Side-chain swaps in a nanobody against a bacterial thioesterase domain-containing protein

Our target is a bacterial thioesterase domain-containing protein: MTIPIADNYCFVCGRDNPRGLKIAVTYREAEMAAETELALPREFQGWAGVIHGGILATLLDEMMAHAVWHYAGPGLTLSLEIRFHAPLKPDEPILVRGVLHTQSGSRRLAEGEVIRLADGVRIASGKSRFLLLEKN

Our starting binder is this nanobody, numbered sequentially along the chain: QVQLVESGGGLVQPGGSLRLSCAASGFTFSREVLNWYRQVPGQGLEWVTSILTSSATFYADSVKGRFTVSRDNPKSTVSLQMNSLKPEDTGVYYCMALIVGRSVIPHWGQGTQVTVSS

The two are predicted to dock like this:
Amino acid sequence: MTIPIADNYCFVCGRDNPRGLKIAVTYREAEMAAETELALPREFQGWAGVIHGGILATLLDEMMAHAVWHYAGPGLTLSLEIRFHAPLKPDEPILVRGVLHTQSGSRRLAEGEVIRLADGVRIASGKSRFLLLEKN
Amino acid sequence: QVQLVESGGGLVQPGGSLRLSCAASGFTFSREVLNWYRQVPGQGLEWVTSILTSSATFYADSVKGRFTVSRDNPKSTVSLQMNSLKPEDTGVYYCMALIVGRSVIPHWGQGTQVTVSS
């Protein structure tokens, strides 16, 4: 199986995707974390005045993936579990982070959070499993 | 230890200006989001503004266009310029650093009093 190629067209972090979010990722090495800060505009709402939960899930998957890719290597999402704790309004700034926790064979476990930056409320959380692609 | 110390509060007439400052220590300042909150008499804590690690800024509707938040990462300070002050801006202003690690832990300063009165 060939290693997937990053072509900068990812919906979330790809710089070349004209419909993409173009997030910038930073890393916290001591925590094995990948993070981004953003505010989601109204175009990403589900119900009026509420950000669509699927967009939050996409962001969580992306940040957990970046933690896995950065600290362990390229991999594909095998499973994603998401919990929603509070609604998010458009234009409220958030932190999205993923943390690589457990390393076992070719599989990696990650956890993620969406935090509202104004008050520290946890909007959503995630857990994921990744399969590392075999390549040195 | 995380410490946040606010300064710059005082008594000012309506329409006046004040500049608040918050000196931070005990954490990597440039890597954390800073917030200003206020406690208005007879009300709970009210979020005023956030400044992100990118220096992007966000404001409560009640202060937009009158207040400006800024950060000086080399000096580990966040500042709040408050213009066109109104009596309803009276309160204790708190600096808060939202430190994200294994858990999300807000760290608060002790506050600085702002009084807007004739």
């Amino acid at each position: 199986m060939t290693i997937p190629i990053a072509d900068n067209y990812c919906f979330v972090c790809g710089r070349d995707n004209p419909r993409g979010l173009k997030i910038a990722v930073t890393y916290r090495e001591a925590e094995m974390a990948a993070e981004t800060e953003l505010a989601l505009p109204r175009e990403f709402q589900g119900w009026a005045g509420v950000i669509h939960g699927g967009i939050l899930a996409t962001l969580l998957d992306e940040m957990m993936a970046h933690a896995v890719w950065h600290y362990a290597g390229p991999g594909l999402t095998l499973s994603l579990e998401i919990r929603f704790h509070a609604p998010l309004k458009p234009d409220e700034p958030i932190l999205v982070r993923g943390v690589l926790h457990t390393q076992s064979g070719s599989r990696r476990l990650a956890e993620g959070e969406v935090i509202r930056l104004a008050d520290g409320v946890r909007i959503a959380s995630g857990k994921s499993r990744f399969l590392l692609l075999e390549k040195n | 230890q995380v410490q946040l110390v606010e300064s710059g509060g005082g008594l000012v007439q309506p329409g006046g200006s004040l500049r608040l400052s918050c000196a931070a220590s005990g954490f990597t300042f440039s890597r954390e989001v800073l917030n200003w909150y206020r406690q208005v008499p007879g009300q709970g804590l009210e979020w005023v503004t956030s400044i992100l690690t990118s220096s992007a800024t966000f404001y409560a509707d009640s202060v937009k266009g009158r207040f400006t938040v800024s950060r000086d990462n080399p000096k580990s300070t966040v500042s709040l310029q408050m213009n066109s002050l109104k009596p309803e801006d009276t309160g204790v202003y708190y600096c808060m650093a939202l430190i994200v690690g294994r858990s999300v832990i807000p760290h608060w300063g002790q506050g600085t009093q702002v009084t807007v009165s004739s």

Every structure and effect on binding here is a computed guess, presumably a reasonable one, and nothing has been measured.

1. We begin with V104T in the binder's CDR3, where valine rests against the target's I115. The swap is predicted to impair binding severely, and the mutant cannot be placed reliably on the target. Threonine is about the same size, so the likely trouble is its hydroxyl at a greasy contact. We keep the starting design.

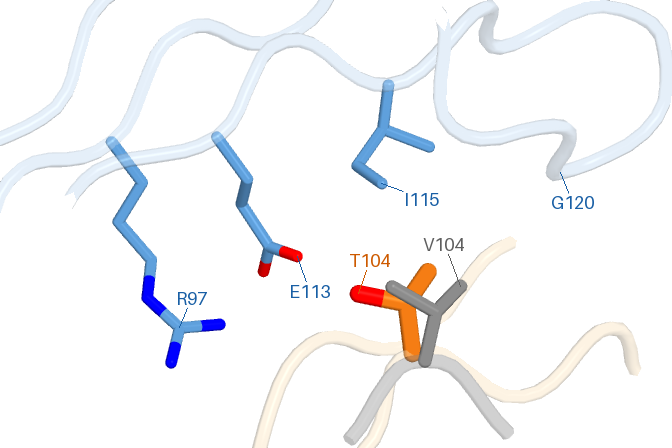
V104T beside target I115 and G120, with the old side chain gray, the new one orange and target residues blue. In every panel, a dashed line is a polar contact in that particular model; only those that persist from model to model count as bonds in the text.

2. Next come N35S in CDR1, and G101N and R102Y in CDR3. N35 hydrogen-bonds to the backbone of target L117, the G101 backbone bonds to target R97, and R102 only grazes target E31 and R97. This is a far poorer predicted binder, with no dependable pose. Serine may be too short to make asparagine's bond, but any of the swaps could be responsible.

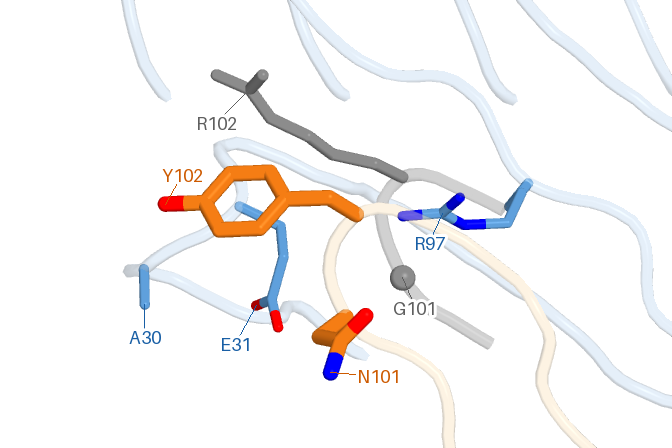
G101N and R102Y near target E31 and R97.

3. This mutant combines L52Y and S54K in CDR2 with L98S in CDR3. L52 lies against target E37, P93 and L117, S54 brushes E37, and L98 covers target L117 and G120. Predicted binding falls sharply, and the arrangement becomes uncertain. Enlarging one leucine and shrinking the other may spoil the fit around L117.

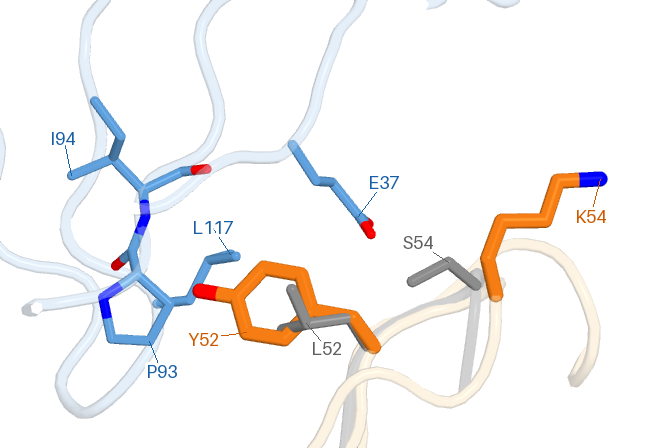
L52Y and S54K, laid onto the earlier pose, with target E37, P93 and L117.

4. Now take E32N, T53N and M96L, one in each CDR. E32 forms a salt bridge with target R28, T53 hydrogen-bonds to and leans on target E37, and M96 hardly reaches target A118. Together they are predicted to impair binding greatly. No trustworthy complex emerges; losing the charge pair is one plausible cause.

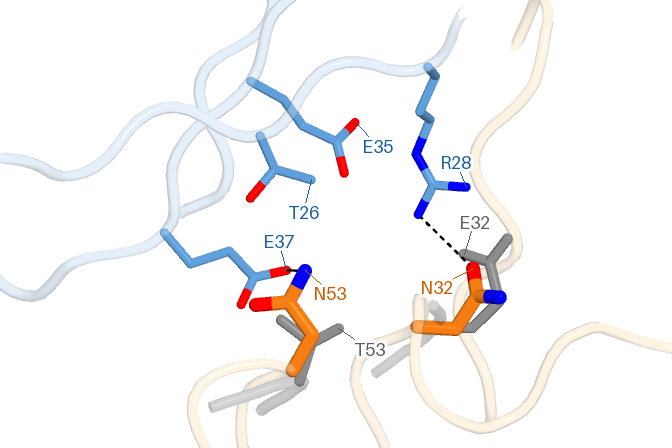
T53N and E32N with target R28 and E37.

5. Still on the starting design, we try V33R in CDR1, where valine touches target L117. The swap is predicted to improve binding greatly, and this becomes the best design so far. Arginine forms salt bridges with target E35 and E37 and lies along E37, L95 and L117. That longer reach apparently outweighs the nearby positive charge of target R28.

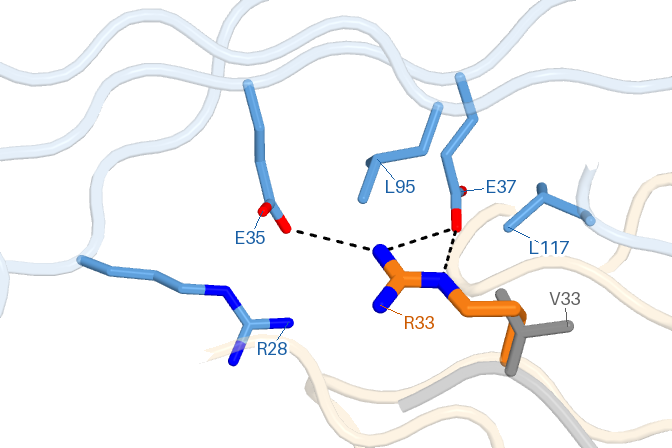
V33R among target R28, E35, E37, L95 and L117.

6. At the same position, R33Y exchanges that arginine, with its bridges to target E35 and E37, for an aromatic ring. The mutant is a much better predicted binder, and we carry Y33 forward. Tyrosine keeps the packing on target L95 and L117. Binder N35 gains contact with target A118 and binder S54 a backbone hydrogen bond to target E37, although T53 stops packing there. The ring probably covers the leucines well while avoiding repulsion from target R28.

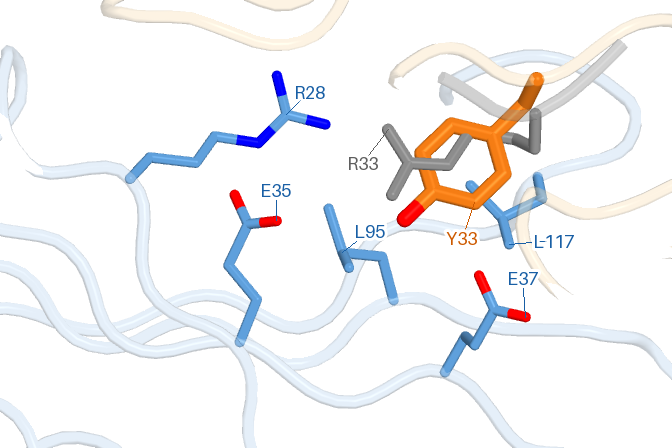
R33Y among target R28, E35, E37, L95 and L117.

7. In CDR2, S50L enlarges a serine that only skims target P93, L117 and A118. Predicted binding is essentially unchanged, so serine stays. Leucine does reach P93 and L117, but binder L52 loses those same contacts and Y33 loses target L95. The packing seems merely to be redistributed.

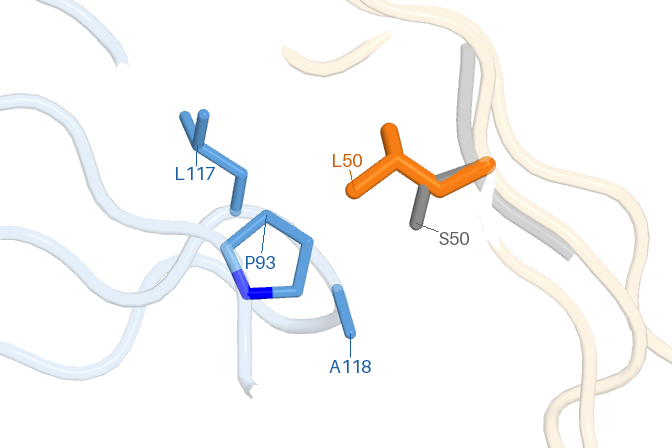
S50L beside target P93, L117 and A118.

8. Here we have R31K and Y33V in CDR1, with S55G in CDR2. The R31 backbone bonds to target R28, Y33 covers target L95 and L117, and S55 has no lasting partner. The result is a far poorer predicted binder. K31 keeps the backbone bond, but V33 reaches only L117, and binder N35 lets go of target L117 and A118. Given the earlier swaps at position 33, valine is the main suspect.

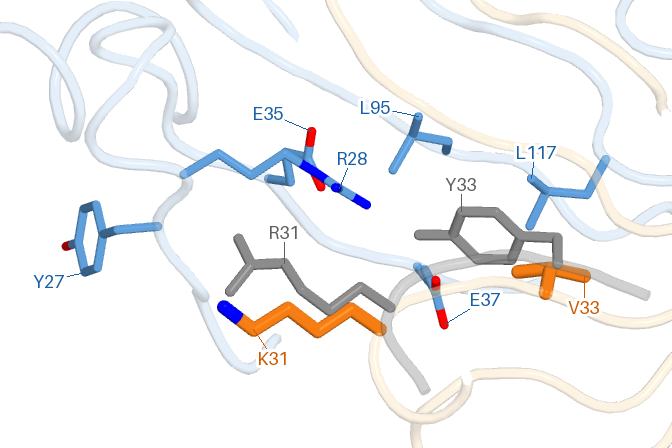
Y33V and R31K with target R28, L95 and L117.

9. L98A trims the CDR3 leucine that sits on target L117 and G120. This is predicted to impair binding badly. Alanine still touches L117, but the nanobody shifts: new contacts form elsewhere while binder Y33 and N35 both lose L117. Leucine's bulk may therefore help position its neighbors.

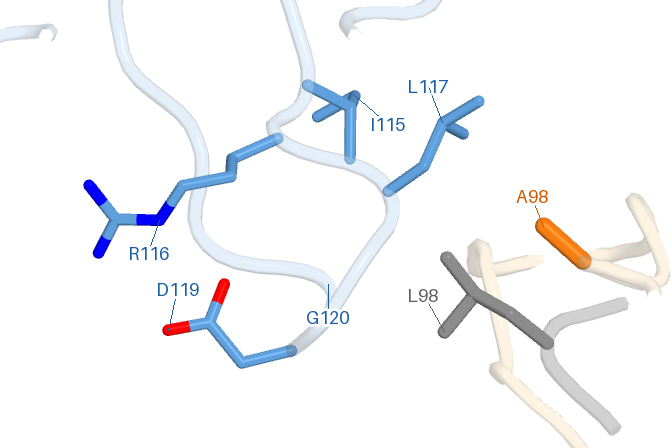
L98A near target L117 and G120.

10. R31Y replaces an arginine that bonds through its backbone to target R28 and holds a like charge close to it. The mutant is a poorer predicted binder. The backbone bond survives and the charge conflict is gone, so the contacts do not explain the loss.

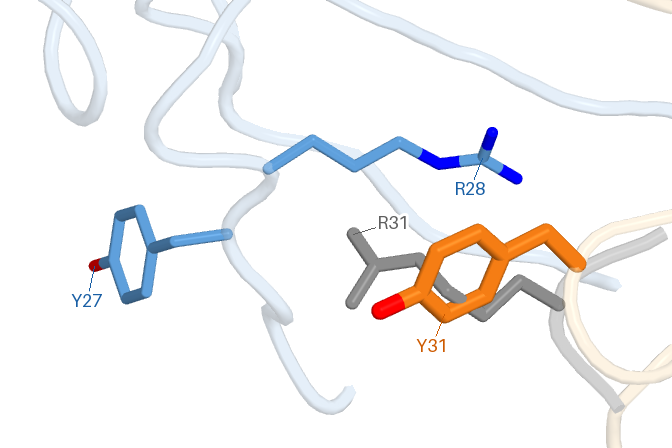
R31Y beside target Y27 and R28.

11. With L52F, a ring replaces the CDR2 leucine nestled against target E37, P93 and L117. Predicted binding drops steeply, leaving no reliable pose. Both side chains are hydrophobic, which suggests that size or shape is what matters here.

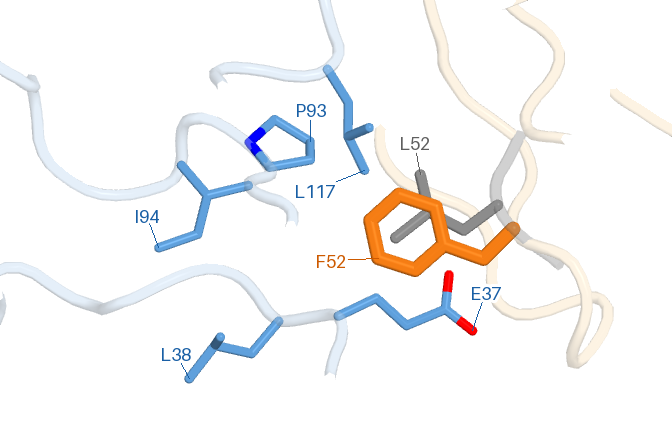
L52F with target E37, P93 and L117.

12. Consider Y33D, F58T and G101D together. Y33 rests on target L95 and L117, F58 in CDR2 rests on target A39 and P93, and the G101 backbone bonds to target R97. The combination is predicted to impair binding severely, and its placement is unresolved. Losing both rings could be costly, as could putting an acid near target E35 and E37.

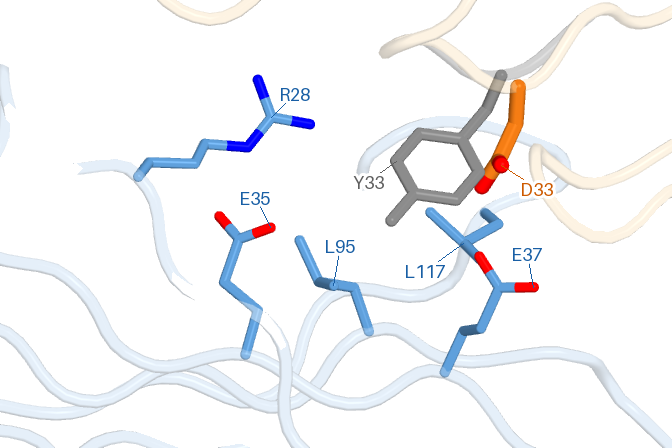
Y33D, laid onto the earlier pose, with target E35, E37, L95 and L117.

13. We return to the binder's leucine over target L117 and G120 with L98F. This mutant is a much poorer predicted binder, without a convincing docked position. The ring may crowd the target's loop; with alanine also disfavored, the site appears to suit a side chain of leucine's size.

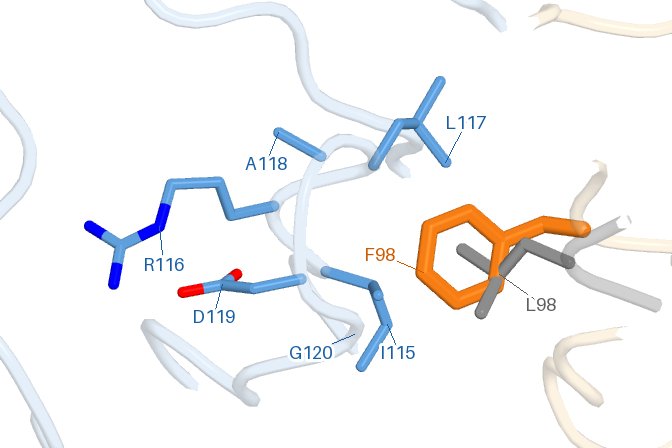
L98F beside target L117, A118 and G120.

14. The swaps here are R31H, S50T and L52E. R31 makes its backbone bond to target R28, S50 lightly touches target P93, L117 and A118, and L52 presses on target E37, P93 and L117. Binding is predicted to suffer greatly, and no clear pose remains. Glutamate would bring a negative charge beside E37 and onto a nonpolar patch, though its effect is not isolated.

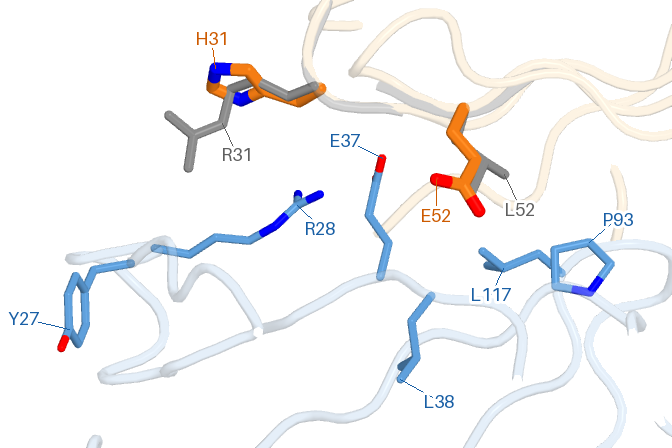
L52E and R31H, laid onto the earlier pose, with target R28, E37, P93 and L117.

15. S54H changes a CDR2 serine that now hydrogen-bonds to target E37 through both backbone and side chain. The swap is predicted to impair binding. Histidine makes both kinds of bond too, so the contacts leave the preference for serine unexplained.

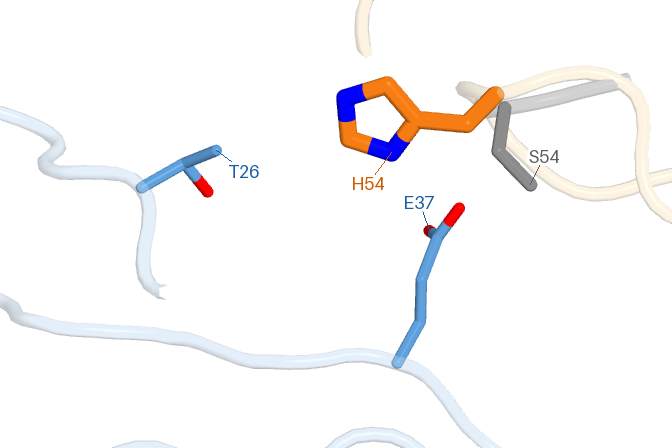
S54H near target T26 and E37.

16. Now Y33V joins V100T and R102K in CDR3. Y33 covers target L95 and L117; V100 touches target L95 and R97 and bonds through its backbone to target R28; R102 just brushes R97. We get a far poorer predicted binder that cannot be positioned with confidence. The swaps at 33 and 100 may both weaken the hydrophobic cover over L95.

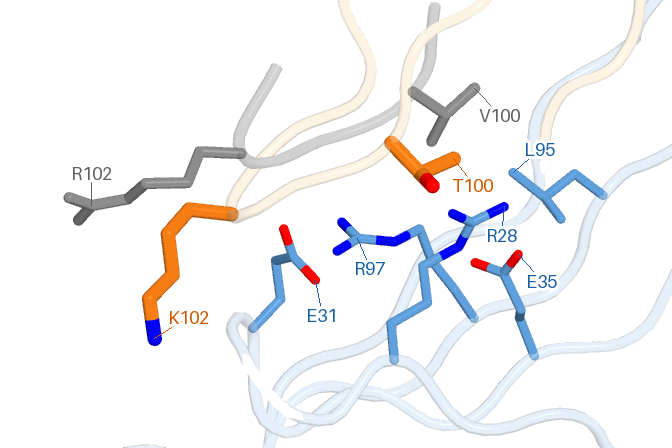
V100T and R102K with target R28, L95 and R97.

17. This mutant carries R31K, V100I and I105T. R31 and V100 both make backbone bonds to target R28, V100 also lies against target L95 and R97, and I105 in CDR3 has no regular contact. The set is predicted to improve binding and becomes the best design so far. I100 keeps valine's contacts and adds packing on R28, K31 retains its bond, and T105 stays unengaged, while binder V104 loses a contact with target G120. Isoleucine's extra carbon may help, but no swap can be credited alone.

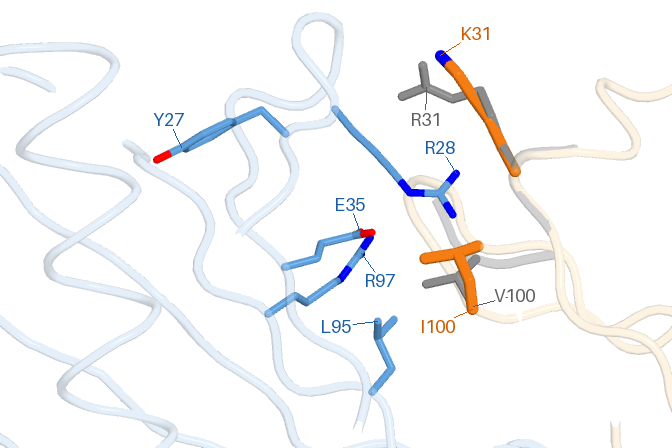
V100I and R31K with target R28, L95 and R97.

The best design overall carries R31K, V33Y, V100I and I105T. It is a far better predicted binder than the start, with a confidently modelled interface.

Here is its sequence: QVQLVESGGGLVQPGGSLRLSCAASGFTFSKEYLNWYRQVPGQGLEWVTSILTSSATFYADSVKGRFTVSRDNPKSTVSLQMNSLKPEDTGVYYCMALIIGRSVTPHWGQGTQVTVSS

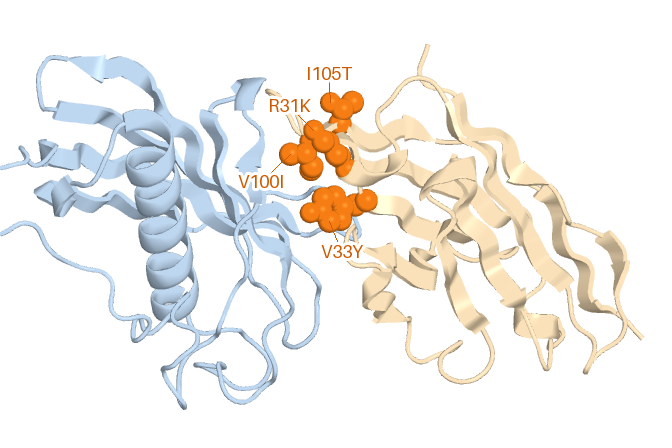
The whole final complex, with the target pale blue, the binder pale orange and side chains that differ from the start as orange spheres.

So what does this target want? The predictions favor closely fitted hydrophobic cover over its P93, L95 and L117. The clearest gain is at binder position 33, where tyrosine beats arginine and arginine beats valine; in the final model, tyrosine spans both leucines and hydrogen-bonds to target E37. Leucine is favored at binder positions 52 and 98, and valine at 104. Isoleucine at 100 is supported only in combination with K31 and T105.

Around that core, the favored design keeps polar partners: binder E32 for target R28, T53 and S54 for target E37, the G101 backbone for target R97, and N35 and framework Y37 for the backbone of target L117 and A118. Binder W47 and F58 add aromatic packing.

The predictions argue against phenylalanine at binder positions 52 or 98, alanine at 98, threonine at 104, tyrosine at 31 and histidine at 54. Acids at 33 or 52 also look risky, though they appear only alongside other swaps.